Substitutions in a minibinder against ribosomal protein uS19c

The target was the eukaryotic small ribosomal subunit protein uS19c.

Target sequence: MSRSLKKGPFVNIKLLEQIYLLNRQNNKQTLKTWSRSSTVLPDMVGHTIAVHNGKQHFPIFISDQMVGHKLGEFVPTRTFRSHIKNDRKVKR

Starting binder sequence: SPEATVRRYEGDPDMLILALHRMVDDAEAAGTGYDEVRRIARRVLREHREAFEALTTSIMRYSRRQVLRFLASQ

The two are predicted to dock like this:
Amino acid sequence: MSRSLKKGPFVNIKLLEQIYLLNRQNNKQTLKTWSRSSTVLPDMVGHTIAVHNGKQHFPIFISDQMVGHKLGEFVPTRTFRSHIKNDRKVKR
Amino acid sequence: SPEATVRRYEGDPDMLILALHRMVDDAEAAGTGYDEVRRIARRVLREHREAFEALTTSIMRYSRRQVLRFLASQ
């Protein structure tokens, strides 16, 4: 549990509204959010949420195993492109 | 307005609790309007108590909890 126990887990209200409306409409369109601090709720499972990582929106498919974790946990802050460059085994 | 929003969603408890949550969030972000939002939220939660206690989805329960925490954070 995080240090914000008296407020509980955090979820951005605009994200909540968007997911609620998509669920009501039975629509699976991808949502964009900047809220890396939002906690994954069960109602989000099955959606794709594109979370901003400081440079671009990184799409994340939400599965049951992610519930209770923050969206930012699934978005690398140092991009895979940087690690791909370091992992250039082709010159070997 | 807050009162117009409540009238609009009066027959839709899901949208009503989301609207109250949005009012709380807006007031906290602005740092003002707390008394108005408290009065509205207390009234609406009381008037729709049974409907709100029947909300079962995680989104609805989360939003209800945020409104209740705001009221308790005096």

All structures and changes in binding described here were computational predictions, not measurements.

The first mutant, M60→F, took the starting design as its template and altered a methionine in binder helix 4 that lay against target Y20. It was predicted to bind more weakly. The phenylalanine made no lasting contact with the target, suggesting that a rigid ring could not reach Y20 as the flexible methionine had.

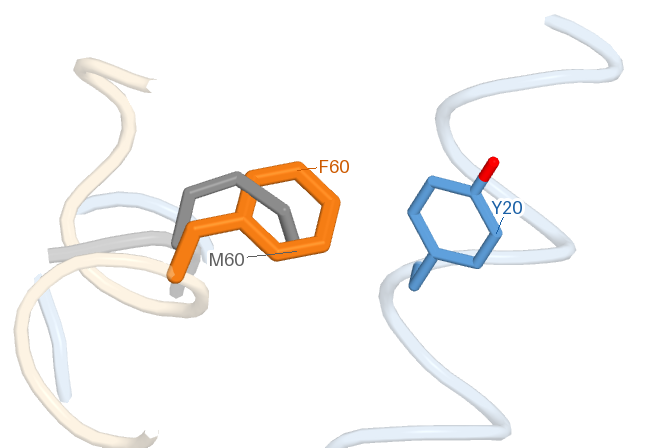
M60→F is shown beside target Y20, with the old side chain in gray, the new one in orange and target residues in blue. In every panel, a dashed line is a polar contact in that particular model; the text follows the consensus of the predictions, so the two can differ.

L18→F enlarged a leucine in binder helix 2 that rested on target E17 and Y20. Predicted affinity was much lower. The ring kept both neighbors and also reached target L16, so the contacts alone did not explain the loss.

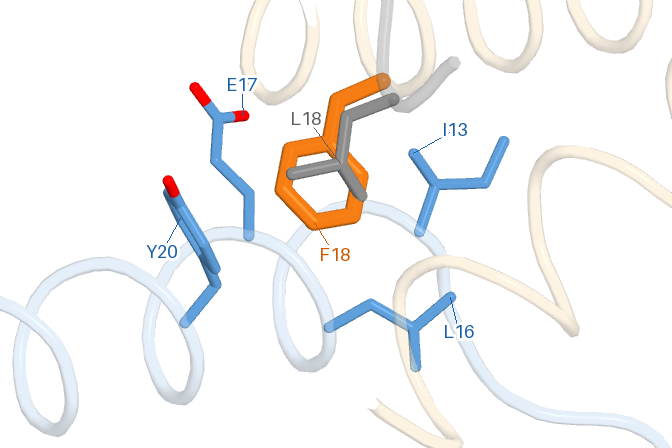
L18→F is shown with target I13, L16, E17 and Y20.

Y62→I replaced a helix 4 tyrosine that hydrogen-bonded to the backbone of target P9 and V11 and nestled against target V11, L16 and L41. The mutant was predicted to bind far more weakly. It could not be placed reliably on the target, plausibly because isoleucine has neither the reach of the ring nor a hydroxyl for the backbone.

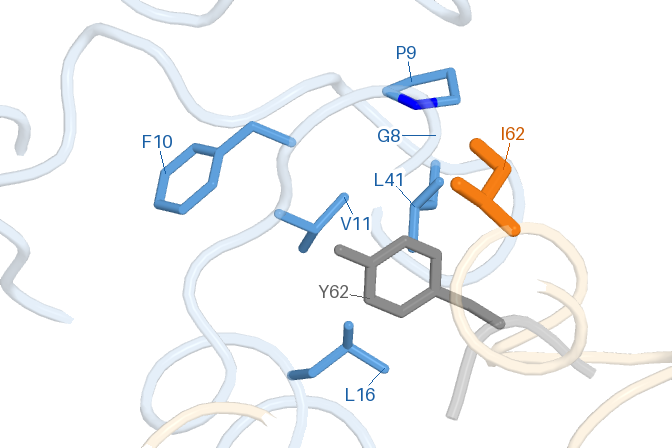
Y62→I is shown among target residues including P9, V11, L16 and L41.

S63→R, also in helix 4, changed a serine that only grazed target L16. The substitution was predicted to diminish binding greatly. No dependable binding arrangement emerged, and a long, charged side chain may have been hard to fit beside the nonpolar leucine.

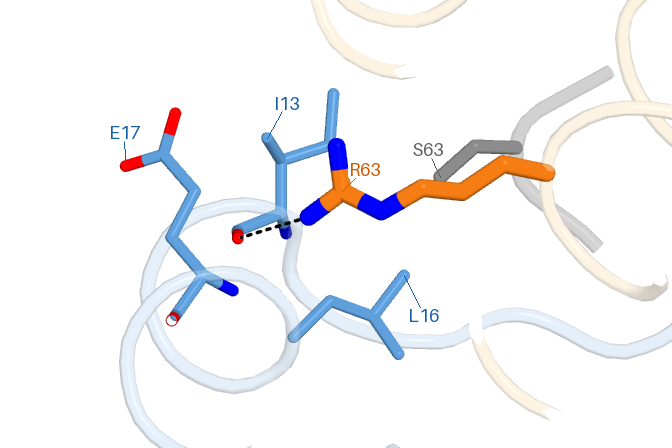
S63→R is shown near target I13, L16 and E17.

D12→T exchanged a binder loop aspartate that formed a salt bridge with target R24. Predicted affinity was far lower, and the binder's position became uncertain. Threonine is uncharged, so loss of the attraction to the positive arginine was the likely cause.

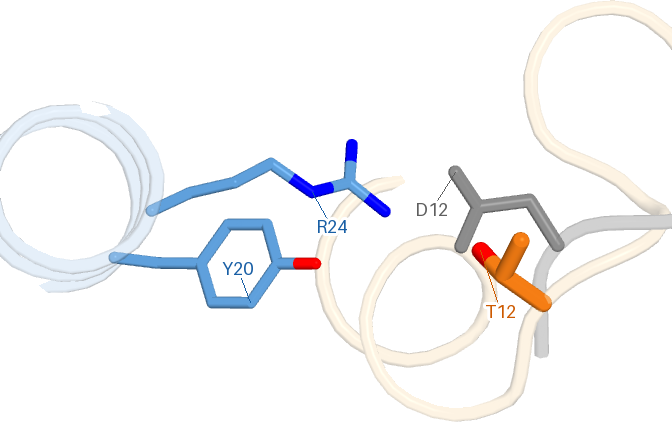
D12→T is overlaid on the template's pose, with target Y20 and R24.

D25→L put a nonpolar residue in helix 2, where the aspartate had brushed target I13. This mutant was predicted to bind much more weakly. It had no well-defined placement on the target. Leucine is chemically suited to an isoleucine neighbor, so the difficulty may have lain in its shape.

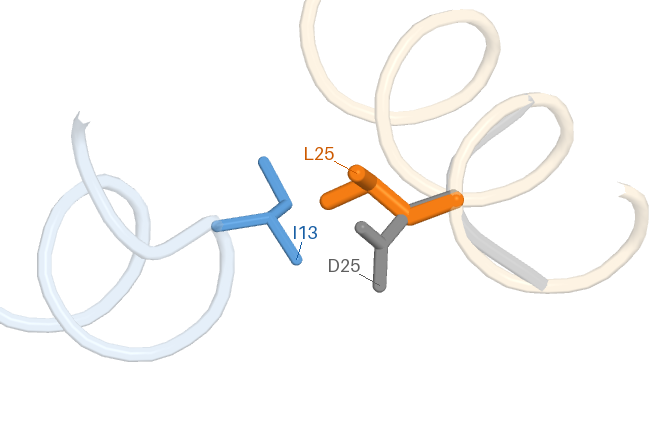
D25→L is overlaid on the template's pose beside target I13.

S58→K lengthened a helix 4 serine that sat against target P42 and hydrogen-bonded to both the backbone and side chain of target D43. Predicted affinity was sharply lower. The complex could not be modelled with confidence. Although lysine could in principle pair with D43, it probably could not reproduce the serine's close-range hydrogen bonds.

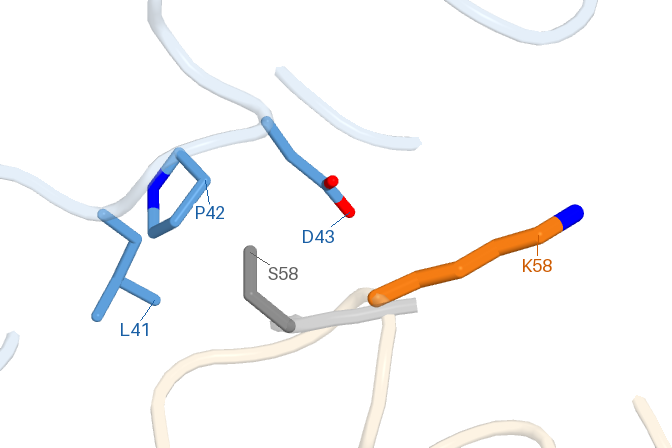
S58→K is superimposed on the template's pose, with target L41, P42 and D43.

M15→S shortened a helix 2 methionine that leaned on target Y20. The change was predicted to diminish binding severely. It left the docking unresolved, presumably because a small polar residue could not cover the aromatic ring as methionine had.

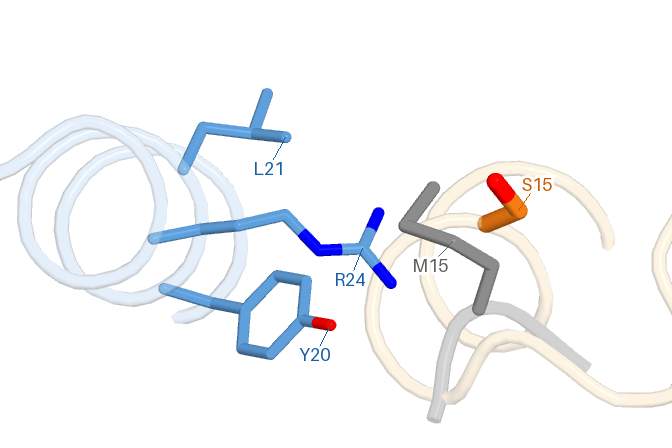
M15→S is laid onto the template's pose near target Y20, L21 and R24.

H21→Y altered a helix 2 histidine that pressed against target I13. The mutant was predicted to bind far more weakly. Its contacts could not be assigned reliably, but the larger tyrosine may have fitted poorly in the space that histidine occupied.

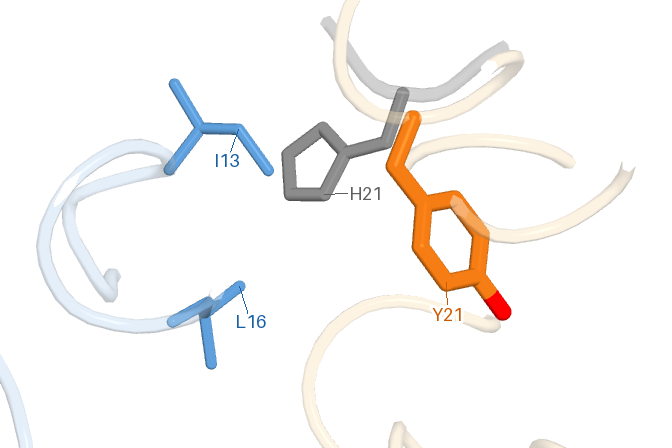
H21→Y is overlaid on the template's pose, with target I13 and L16.

H21→D placed a short acidic side chain at the same site facing target I13. Predicted affinity was again much lower. The aspartate still touched I13, which suggested that contact was not enough: it offered less surface and brought a charge next to a nonpolar group.

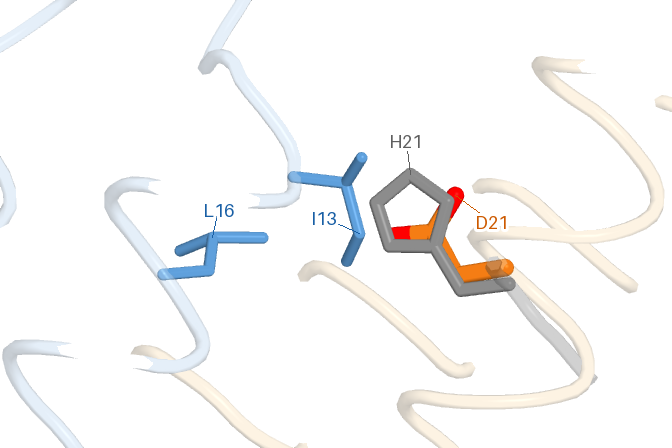
H21→D is shown beside target I13 and L16.

Y62→L returned to the binder tyrosine that linked the target backbone at P9 and V11 with nearby nonpolar side chains. It was predicted to diminish binding greatly. Leucine touched target P9 and L41 but lost the hydrogen bonds and the packing against V11 and L16. Together with the isoleucine result, this implied that nonpolar bulk alone could not stand in for tyrosine.

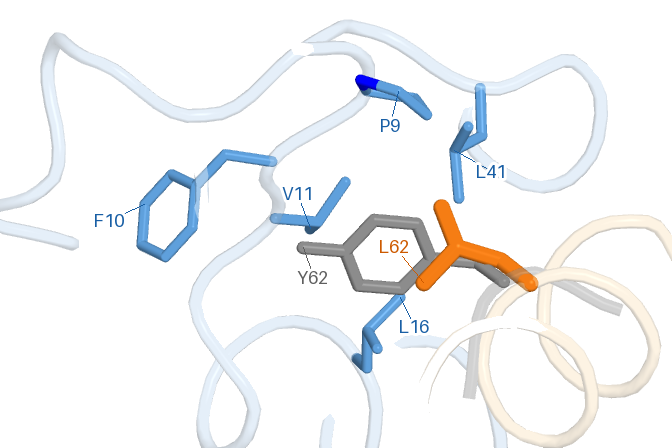
Y62→L is shown with target P9, F10, V11, L16 and L41.

S58→Y introduced an aromatic ring where the binder serine met target P42 and D43. The mutant was predicted to bind much more weakly, and no convincing complex formed. Tyrosine carries its hydroxyl far from the backbone, so, like lysine, it was probably too large for this close approach.

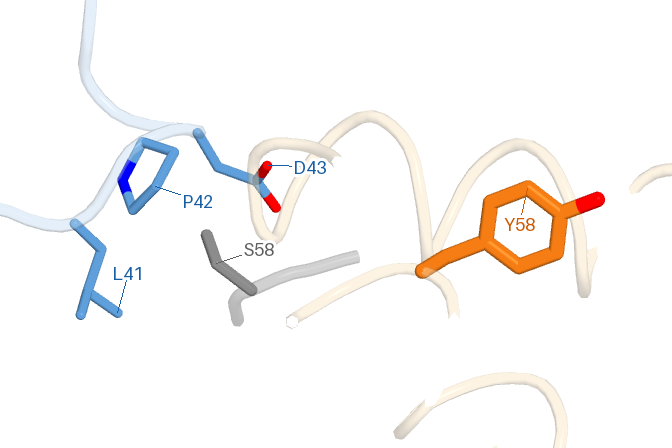
S58→Y is laid onto the template's pose near target L41, P42 and D43.

H21→F swapped the binder histidine on target I13 for a wholly nonpolar ring. Predicted affinity was far lower. The binder's orientation was uncertain, as it had been with tyrosine here, suggesting that histidine's size or polar nitrogens mattered more than aromatic character.

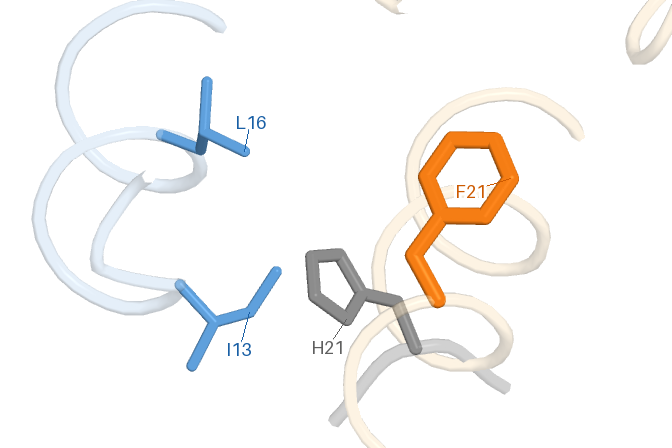
H21→F is shown with target I13 and L16.

T57→H changed a threonine in the loop before binder helix 4, in marginal contact with target D43. It was predicted to diminish binding substantially, so the starting design remained the template. The mutant had no trustworthy placement, and the larger side chain may have disturbed the approach of neighboring binder residues to D43.

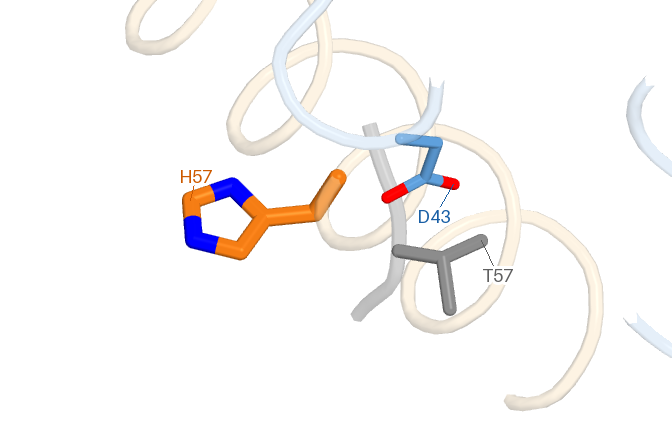
T57→H is superimposed on the template's pose beside target D43.

F52→I replaced a phenylalanine in binder helix 3 that had no persistent contact with the target. The mutant was predicted to bind more tightly and became the template. Isoleucine made no regular target contact either, so direct interactions did not explain the gain. A change in the binder's own packing may have positioned the interface more favorably.

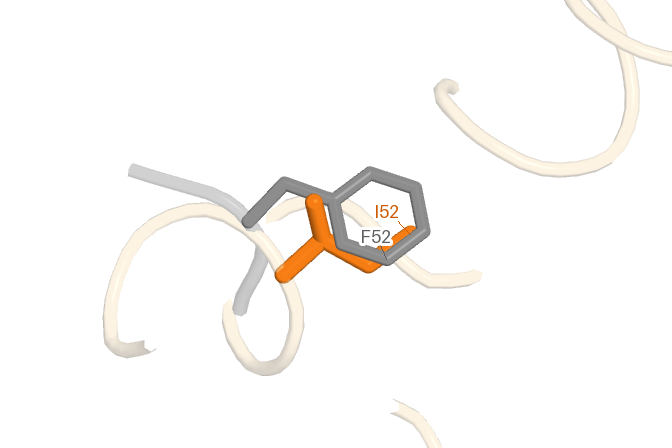
F52→I is shown with no target residue close enough to be drawn.

S63→E, made on the template carrying I52, changed the helix 4 serine, which now lightly touched target I13 and L16. Predicted affinity was much lower, and the binding geometry was left undefined. Since arginine had fared similarly, length or charge of either sign seemed unwelcome beside these nonpolar residues.

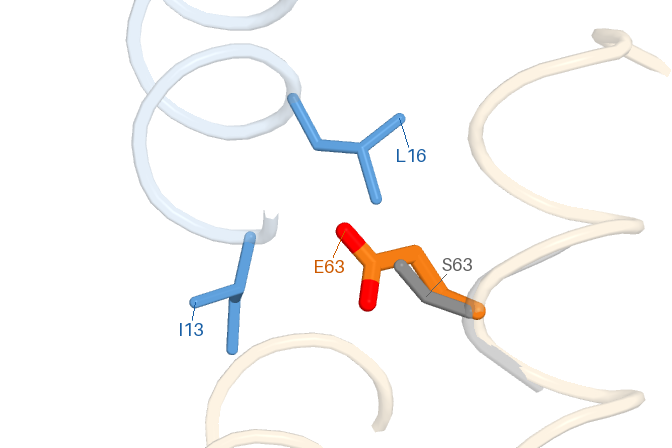
S63→E is shown near target I13 and L16.

T57→H was then made on this template, in which the loop threonine hydrogen-bonded to target D43. The mutant was predicted to bind more weakly. Histidine kept only a glancing contact with D43, so its ring probably fitted this spot less well than threonine's compact, hydroxyl-bearing side chain.

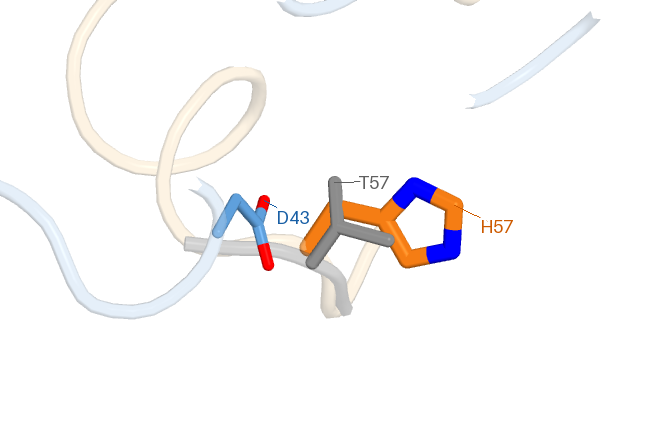
T57→H is shown beside target D43.

H21→N put a neutral amide in place of the binder histidine that lay on target I13. Predicted affinity was lower, and histidine was retained. Asparagine still contacted I13, leaving no obvious explanation, although all the substitutions here were consistent with a preference for histidine's small polar ring.

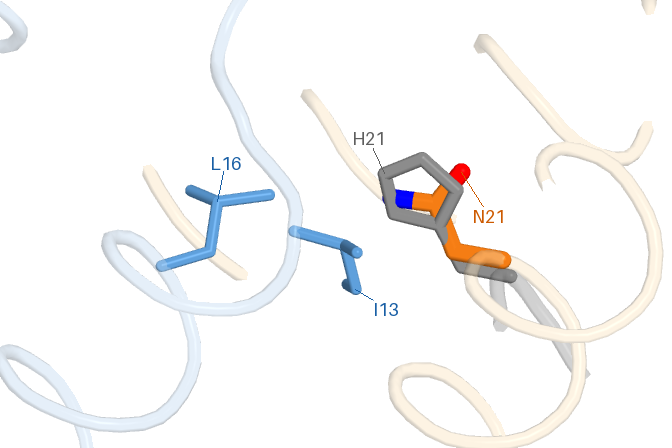
H21→N is shown with target I13 and L16.

D25→V replaced the helix 2 aspartate, which in this template packed against target I13. The substitution was predicted to boost binding and was kept. Valine maintained the I13 contact, while the hydrogen bond from binder T57 to target D43 disappeared. A compact nonpolar group probably suited I13 better than a carboxylate did. The longer leucine may have fitted less well, but it had been tried without F52→I, so side-chain shape could not be separated from the change of template.

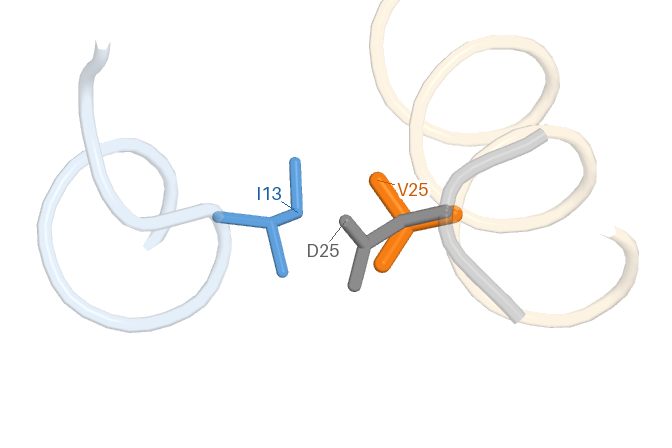
D25→V is shown beside target I13.

The best design was therefore D25→V + F52→I. It was predicted to bind far more tightly than the starting design, and its interface was modelled with confidence.

Final binder sequence: SPEATVRRYEGDPDMLILALHRMVVDAEAAGTGYDEVRRIARRVLREHREAIEALTTSIMRYSRRQVLRFLASQ

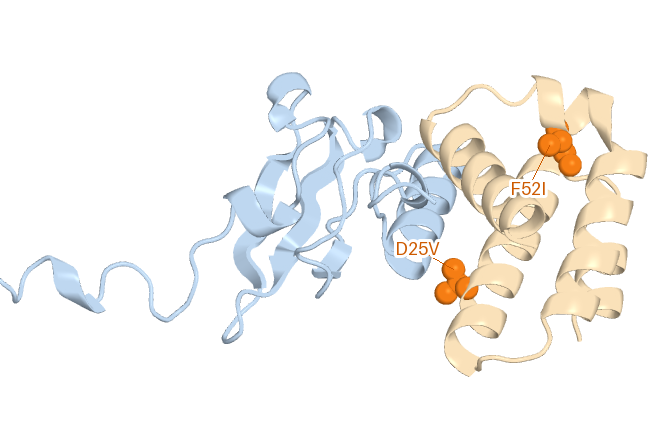
The whole final complex is shown with the target in pale blue, the binder in pale orange and the side chains changed by D25→V + F52→I as orange spheres.

Overall, the predictions favored a binder that covered the target's nonpolar side chains with helices 2 and 4 and added closely fitted polar contacts. In helix 4, they favored tyrosine at 62 to reach the backbone of target P9 and V11, and a small serine at 58 against target P42 and D43, preceded by threonine in the loop. Around target Y20, they preferred the binder's nonaromatic, nonpolar M15, L18 and M60, with acidic D12 paired to target R24. Binder D14 and I59 also met target Y20, binder R22 paired with target E17, and binder R69 lay against target K7, but none of these was varied.

Beside target I13, the predictions favored histidine at binder position 21 and a compact nonpolar valine at 25, in a design with isoleucine at 52, outside the direct contacts. They argued against large aromatic rings at binder positions 18, 21, 58 and 60, long charged side chains at 58 and 63, and giving up the charge at 12, the nonpolar reach at 15 or the tyrosine at 62.